# Minibinder design against a zeta toxin domain-containing protein

An arginine projects from a helix of the target, a zeta toxin domain-containing protein from Pseudomonadota, with a second arginine right beside it. The site also takes in a serine-rich loop and another helix that mixes greasy and basic side chains.

Target sequence: MPQKILILAGPNGAGKTTFARAFLPAEAQCPHFINADLIATGLSPFNPDAAAVKAGRLMLEEITAAVRHATSFALETTLSSRSYLRQIPMWQALGYHISLYFIRLPHPDYSVLRVAERVKQGGHNIPEATIRRRFAAGLANLDAYCAAVNHWAVYENTADRPALLAWGENRARHEDIAQAQNADLRASPTAMQRAALAARRIALQTDTAIIQTRDGQPVRIDAAALRQKPCHDMA

Starting minibinder, 77 residues: ELEIIGLVEEYPELEDVLAVEAKVGDLRFIAAESDPGPLMYRIIDDDVIELSMEELDEYAEYVEELAEKAEEIFAKN

This is the structural model for those sequences.
Amino acid sequence: MPQKILILAGPNGAGKTTFARAFLPAEAQCPHFINADLIATGLSPFNPDAAAVKAGRLMLEEITAAVRHATSFALETTLSSRSYLRQIPMWQALGYHISLYFIRLPHPDYSVLRVAERVKQGGHNIPEATIRRRFAAGLANLDAYCAAVNHWAVYENTADRPALLAWGENRARHEDIAQAQNADLRASPTAMQRAALAARRIALQTDTAIIQTRDGQPVRIDAAALRQKPCHDMA
Amino acid sequence: ELEIIGLVEEYPELEDVLAVEAKVGDLRFIAAESDPGPLMYRIIDDDVIELSMEELDEYAEYVEELAEKAEEIFAKN
């Protein structure tokens, strides 16, 4: 099996880390996950914001080391920088098969609200201006990244169930992901559903909320409301 | 106190990258745009040198303030 790189992408608060936990160990069999927020938490567990710059530096060093050792890995990014775009053809020339999984949100207000819930759950804070900039830049870069990688899928995660918006292989857009040649792509919808259920479970356990869309607007659904209206989703 | 000088494009090491220069007294810093966040450099005798891990700790307050201000500037460009 060729070495692979999985790019797990989307605006802040889109659910990338929850998807990574559901997808990488079991479905993708790629447990080497490089994530700057997790590194920052490891460096400074009670104040990860103070370690953010150092964590970003360490993330890039870990990627370089993984490529030097020809090992498979996954990385998390907003796609707000084009720096990985320049790296993709170099990684492909080294024999890597590169997949992109992008989790989209309809509006940057969703990112702002979801990051606020993540902070209540003990996660890393991000200034609103940064959230909005990265949201716009990542979306603007998405088509270029999709054109560069071997396979990609775009999801939207704002309803009770995540929606697959589009996917592609070999520079072609398709609709039925069950027909994808790549096994990781075929497994991604089930993993995305498990990630959505895990997000509800975390909100219940921490007495916080999930953010969904109603009538085109973000709505906060707190733990009390979640307990009163059980979802038909599987555990 | 950290003083923002402005956007910088003159250094070959930073070509095609948004970067912000700042100073504190005689210390000159650059924050360059990157994913997952700004990369930090010093200017020493016109050389652009990436901060070591020890220097990131030594200048932590300035680095943190510069990262925040640089992201605001990047958001406008």
């Amino acid at each position: 099996m060729p070495q692979k790189i999985l790019i797990l992408a989307g605006p802040n608060g889109a659910g990338k880390t929850t998807f990574a936990r559901a997808f990488l160990p079991a479905e993708a069999q790629c447990p080497h996950f490089i994530n700057a927020d997790l590194i920052a938490t490891g460096l400074s567990p009670f104040n990860p914001d103070a370690a953010a710059v150092k964590a970003g530096r360490l993330m890039l060093e870990e990627i370089t080391a993984a490529v030097r050792h020809a090992t498979s890995f996954a990385l998390e990014t907003t796609l707000s920088s084009r720096s990985y775009l320049r790296q993709i053809p170099m990684w492909q020339a080294l024999g890597y098969h590169i997949s992109l999984y992008f989790i989209r949100l309809p509006h940057p207000d969703y990112s702002v609200l979801r990051v606020a819930e993540r902070v209540k759950q003990g996660g890393h804070n991000i200034p609103e201006a940064t959230i909005r900039r990265r949201f716009a830049a990542g979306l603007a870069n998405l088509d270029a990244y999709c054109a560069a990688v071997n396979h990609w899928a775009v999801y939207e995660n704002t309803a009770d169930r995540p929606a697959l918006l589009a996917w592609g292989e070999n520079r072609a857009r398709h609709e039925d992901i069950a027909q994808a040649q790549n096994a990781d792509l075929r497994a991604s919808p089930t993993a995305m559903q498990r990630a959505a259920l895990a997000a509800r479970r975390i909100a219940l356990q921490t007495d916080t909320a999930i953010i969904q869309t109603r009538d085109g607007q973000p709505v906060r659904i707190d733990a009390a409301a979640l307990r009163q209206k059980p979802c038909h989703d599987m555990a | 106190e950290l003083e923002i000088i402005g956007l910088v494009e003159e250094y070959p090491e930073l070509e095609d990258v948004l970067a912000v220069e700042a100073k504190v007294g005689d210390l000159r810093f650059i924050a360059a745009e990157s994913d997952p966040g700004p990369l930090m450099y010093r200017i020493i005798d016109d050389d652009v040198i990436e901060l070591s891990m020890e220097e990131l700790d030594e200048y932590a307050e300035y680095v943190e303030e510069l990262a925040e201000k640089a992201e605001e500037i990047f958001a406008k460009n």

All structures and mutation effects here were predicted by computer, not measured. Each design was made from, and compared with, the best one so far, called the baseline.

## 1. Positions 33, 34, 35 and 57

This design combined E to Q at position 33, S to G at 34, D to I at 35 and D to N at 57. It was predicted to associate with the target far less readily than the baseline, and was dropped.

No reliable complex emerged. In the baseline, binder loop residue D35 hydrogen bonded to target T77 and T78 and the backbone of L79 and S80, which an isoleucine side chain cannot do. Binder E33 and D57 formed salt bridges with target R133 and K54, respectively, while S34 only grazed the surface. Losing the acids was a plausible cause, though their effects could not be separated.

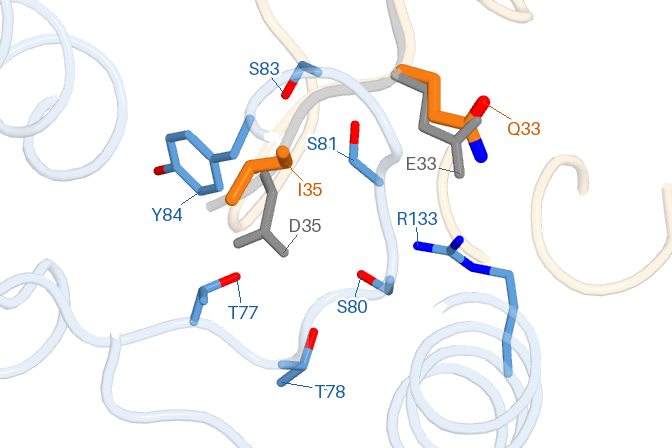
D to I at 35 and E to Q at 33, laid onto the earlier pose near target T77, T78, Y84 and R133, with old side chains gray, new ones orange and target residues blue. Dashes in these pictures mark polar contacts in a single prediction; the text counts only contacts that most of the models share.

## 2. Position 40

M to Q at position 40 was predicted to be detrimental to binding, and was not kept.

From a binder strand, M40 had rested against target V53, whereas glutamine hardly reached it. Binder D35 and A75 also lost packing against target Y84 and R133. A polar amide was probably a poorer partner for valine than the greasy methionine.

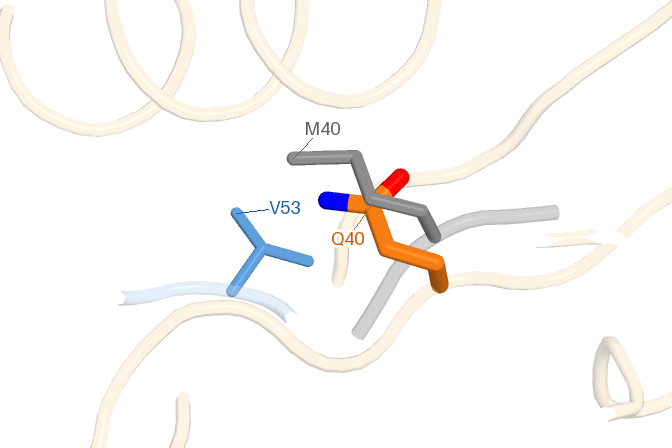
M to Q at 40, beside target V53.

## 3. Positions 57 and 71

D to Q at position 57 came with E to L at 71. Their computed effect was to weaken binding greatly, so the baseline stayed.

Both residues lay on the binder's helix, where D57 had paired with target K54, and E71 with target R133 and R134. The variant could not be placed with confidence. Neutral side chains cannot form salt bridges, so either mutation may have contributed.

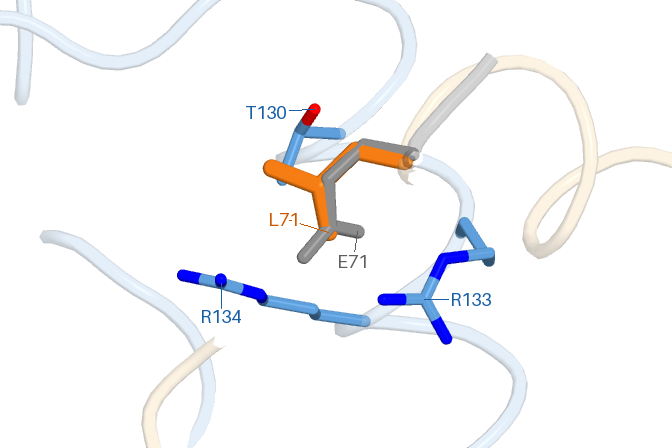
E to L at 71, laid onto the earlier pose near target T130, R133 and R134.

## 4. Position 35

With D to R at position 35, the binder was predicted to engage the target far less readily. The mutation was discarded.

This change alone left no dependable pose. Aspartate is short and accepts hydrogen bonds, which suited the hydroxyls and backbone of target T77 to S80. Arginine is long, positive and a donor, and probably could neither fit there nor replace those bonds.

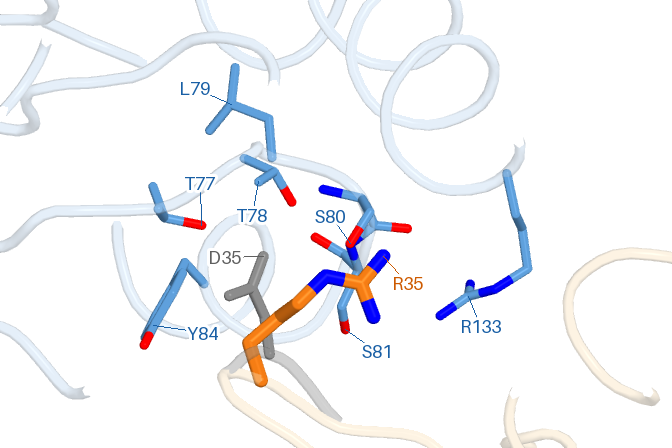
D to R at 35, laid onto the earlier pose near target T77 to S81, Y84 and R133.

## 5. Positions 5 and 53

I to L at position 5 and M to L at 53 were together predicted to benefit binding. This design became the baseline.

Position 5, in the binder's first strand, had no stable target contact either way. On the binder's helix, L53 still lay against target K54 and L58 but lacked methionine's contact with R57. Leucine is less flexible and may have settled more easily, but the contacts did not explain the gain or show which mutation produced it.

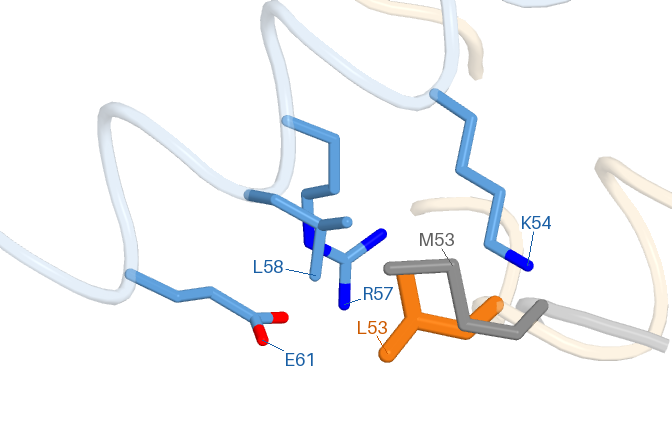
M to L at 53, near target K54, R57, L58 and E61.

## 6. Positions 36 and 57

P to W at position 36 was paired with D to E at 57. The modelled result was much weaker binding, and neither was carried forward.

Binder loop residue P36 had nestled against target A36, G56, M59 and L60. Tryptophan kept A36 and M59, lost G56 and L60, and met target Y84, against which binder D35 no longer packed. Binder E57 retained the salt bridge with target K54, though not the packing. The bulky ring seemed the likelier culprit, but was not tested alone.

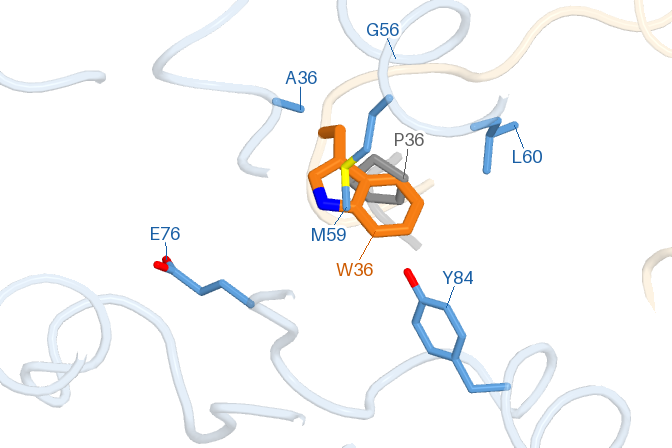
P to W at 36, among target A36, G56, M59, L60 and Y84.

## 7. Positions 36 and 56

The design with P to M at position 36 and L to I at 56 was expected to associate less readily than the baseline, and was set aside.

Binder M36 kept proline's neighbors except target L60, and D35 again lost its packing with target Y84. On the binder's helix, I56 touched target V53 and K54, where leucine had touched K54 and R57. A new salt bridge from binder E15 to target R86 evidently did not compensate. Proline's compact ring may have fitted best, though the second mutation clouded that inference.

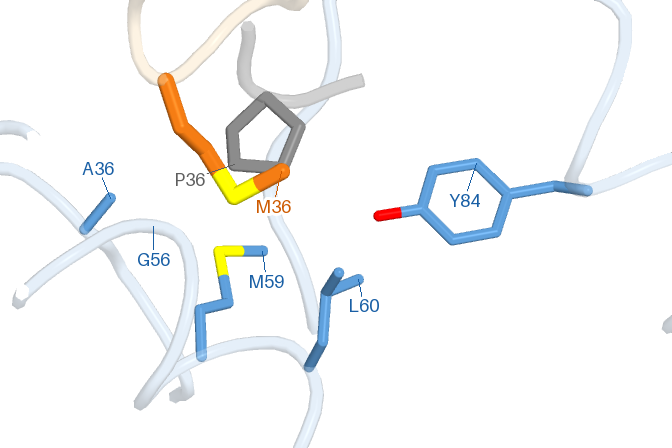
P to M at 36, among target A36, G56, M59, L60 and Y84.

## 8. Position 34

S to E at position 34 was predicted to be unfavorable for binding, and the serine stayed.

Binder S34 had only brushed target L60, S81 and S83. Glutamate hydrogen bonded to target S81 and, through its backbone, to R134, but the pose shifted. Binder D35 gained a salt bridge with target R134 while losing its hold on T77 and Y84, and binder P36 left target G56. The new bonds apparently did not repay the disturbance to the loop.

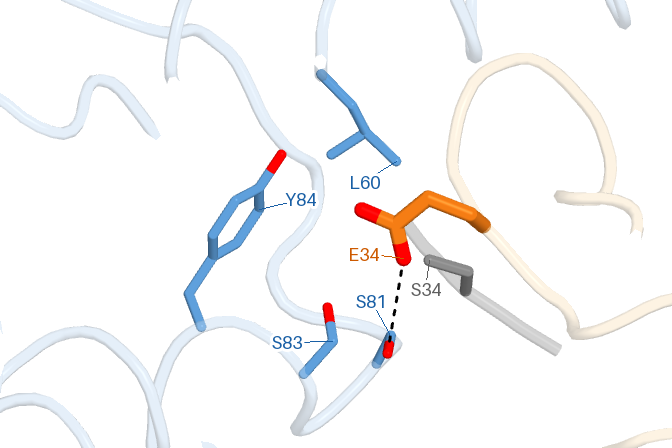
S to E at 34, near target L60, S81, S83 and Y84.

## 9. Position 74

The predicted effect of F to W at position 74 was to strengthen binding, and it joined the baseline.

Both rings, near the end of the binder's helix, lay against target R133, so no new partner explained the gain. Tryptophan's larger, electron-rich face may have made a better cation–π interaction with the arginine.

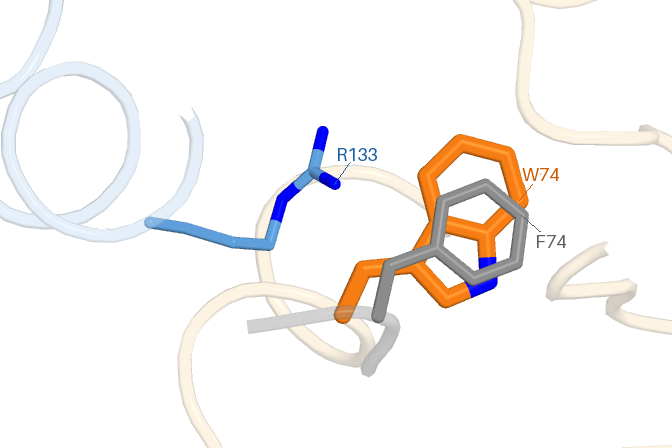
F to W at 74, beside target R133.

## 10. Position 50

With E to S at position 50, the binder was computed to associate less readily, so the baseline was unchanged.

From a binder strand, E50 had leaned on target R57 and formed a salt bridge with it. Serine offered only a hydrogen bond. Binder P36 also lost target L60, and binder E64 lost target A50 and V53. In this background, the missing charge pair or those wider losses could have been responsible.

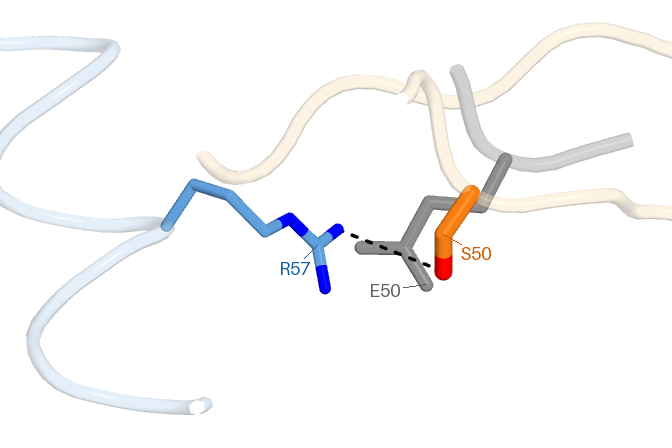
E to S at 50, beside target R57.

## 11. Position 71

E to K at position 71 was predicted to harm binding, and was rejected.

Binder E71 had bridged target R133 and R134, but lysine found no lasting partner. The pose moved, taking binder D35 off target T77 and binder P36 off target G56 and L60. The arginine pair most likely needed an opposite charge here.

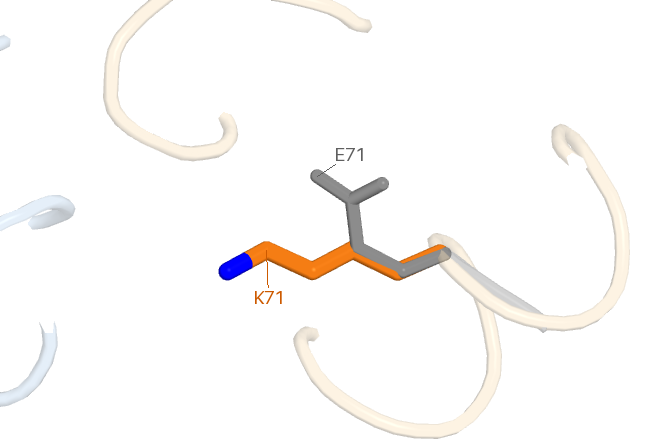
E to K at 71, with the old binder laid onto the new pose and no target residue close enough to draw.

## 12. Positions 15, 39, 51 and 71

This design carried E to D at position 15, L to V at 39, L to A at 51 and E to F at 71. Together they weakened predicted binding sharply, and all were dropped.

No trustworthy pose was found. In the baseline, binder E15 had no regular contact, L39 lay against target L60, and the backbone of binder L51 bonded to target R57. Phenylalanine at 71 removed the acid facing the arginines, as leucine and lysine had, but the other mutations may have added to the loss.

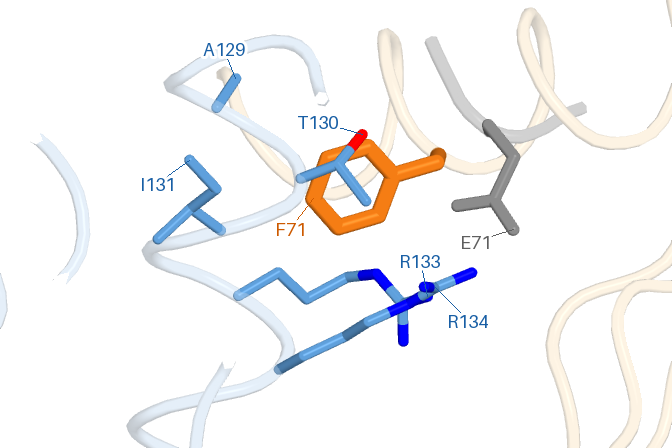
E to F at 71, laid onto the earlier pose near target A129, T130, R133 and R134.

## 13. Positions 13, 49, 50 and 64

E to P at position 13, I to V at 49, E to S at 50 and E to G at 64 came together. The variant was predicted to associate more readily, and became the baseline.

Binder positions 13 and 49 had no steady contacts before or after, and S50 only skimmed target R57. On the binder's helix, E64 had contacted target A50 and V53, while glycine lightly touched N47, D49 and A50. New backbone hydrogen bonds linked binder A60 to target N47 and binder D35 to target S83, although binder E68 came near the like-charged target D49.

Removing the side chain at 64 may have let the helix settle differently, but no single mutation could be credited. Serine at 50 had been unfavorable alone, so the others either outweighed or altered its effect.

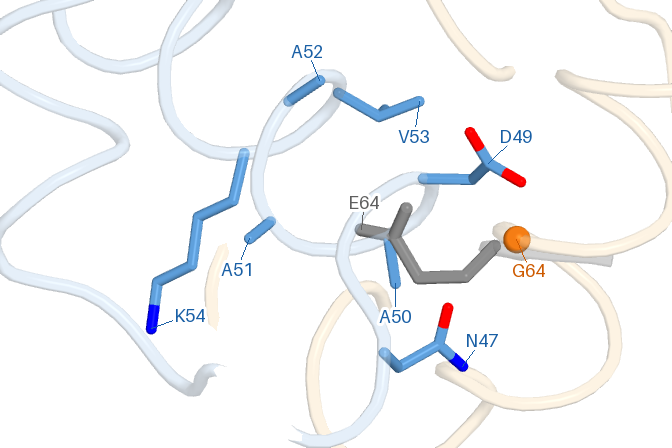
E to G at 64, near target N47 and D49 to K54.

## 14. Positions 39, 52, 56 and 67

L to D at position 39, S to N at 52, L to Q at 56 and A to G at 67 were jointly predicted to be highly detrimental. None was kept.

Binder D39 traded leucine's contact with target L60 for a salt bridge with target R57, and Q56 lost leucine's packing against that arginine. Binder positions 52 and 67 lost faint contacts. The pose shifted, and binder P36 also left target L60. Lost hydrophobic packing probably outweighed the new charge pair.

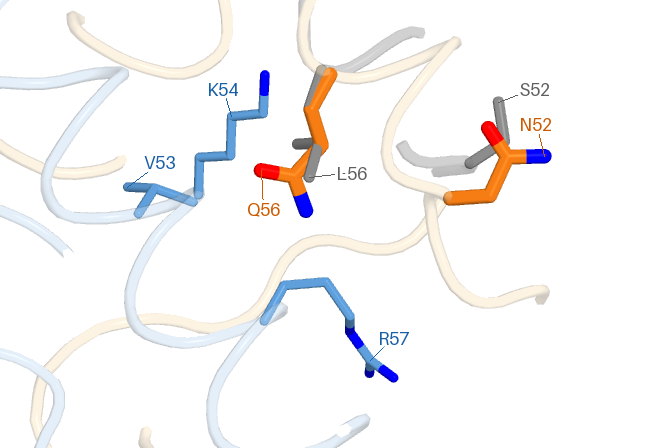
L to Q at 56 and S to N at 52, near target V53, K54 and R57.

## 15. Positions 51, 56, 68 and 75

This design had L to Y at position 51, L to E at 56, E to D at 68 and A to T at 75. The computed effect was far weaker binding, and the baseline stood.

The variant's placement was too uncertain to read. Previously, binder L56 and the backbone of L51 had held target R57, binder A75 had sat against target A129 and R133, and binder E68 had been near target D49. Lost packing at 56 or crowding at 51 or 75 was possible, but the cause stayed unresolved.

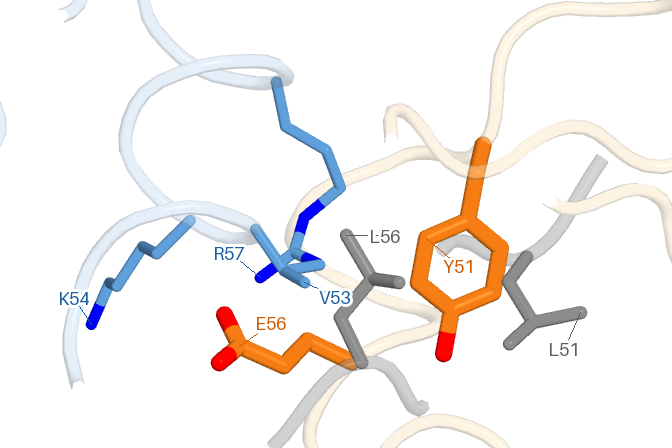
L to E at 56 and L to Y at 51, laid onto the earlier pose near target V53, K54 and R57.

## 16. Positions 33, 53, 61 and 74

With E to K at position 33, L to E at 53, E to D at 61 and W to I at 74, the binder was predicted to associate far less readily. The design was discarded.

No credible complex formed in the prediction. Target R133 lost both its acidic partner at binder 33 and its aromatic partner at 74. Binder L53, which had lain against target K54 and L58, became charged, while binder E61 had only grazed target N47. Several of these changes could have contributed.

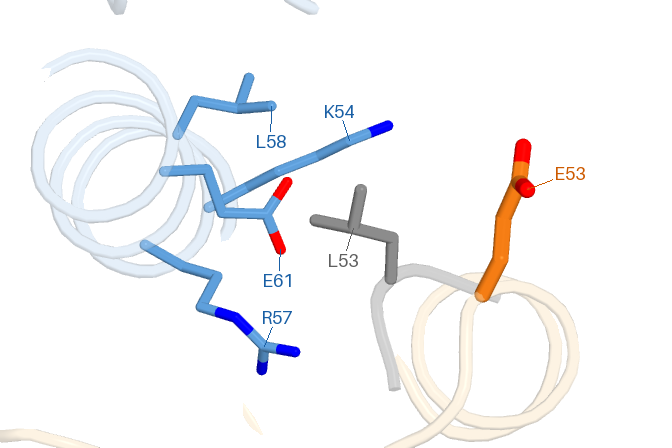
L to E at 53, laid onto the earlier pose near target K54, R57, L58 and E61.

## The resulting binder

Design 13 was the best overall, with a confidently modelled interface and far better predicted binding than the start. It carried L5 and L53 from design 5, W74 from design 9, and its own P13, V49, S50 and G64.

Final sequence: ELEILGLVEEYPPLEDVLAVEAKVGDLRFIAAESDPGPLMYRIIDDDVVSLSLEELDEYAEYVGELAEKAEEIWAKN

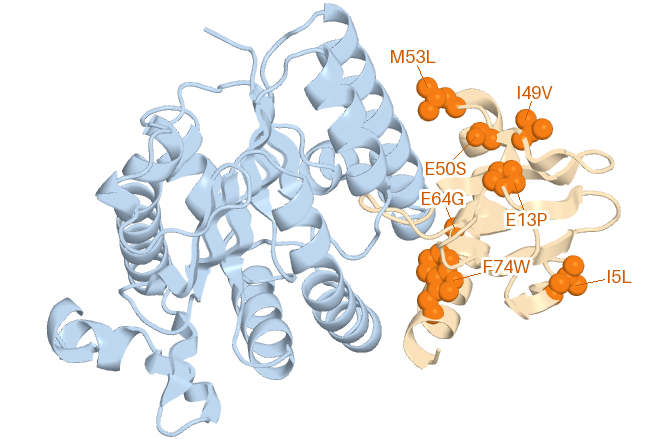
The whole final complex, with the target pale blue, the binder pale orange and side chains that differ from the start as orange spheres.

## What the predictions favored

The predictions favored aspartate at binder position 35, which finally hydrogen bonded to target S81, S83, Y84 and Y145, with a small serine at 34. At the target's R133 and R134, they favored an acid at binder 71 and tryptophan over phenylalanine at 74. Binder E33 and D57 kept salt bridges with target R133 and K54, though neither was tested alone.

Hydrophobic side chains suited the target helix running from V53 to L60: binder P36 against G56 and L60, L39 against L60, M40 against V53, L53 against K54 and L58, and L56 along R57. Of these, only position 40 was mutated alone. Glycine at 64 was favored only as part of a group.

The changes to avoid were positive charge at 35 or 71 and, less certainly, bulk at 36 or polar replacements on the greasy face. New hydrogen bonds and salt bridges did not improve predicted binding when they came with a shift that disturbed the binder's D35 and P36.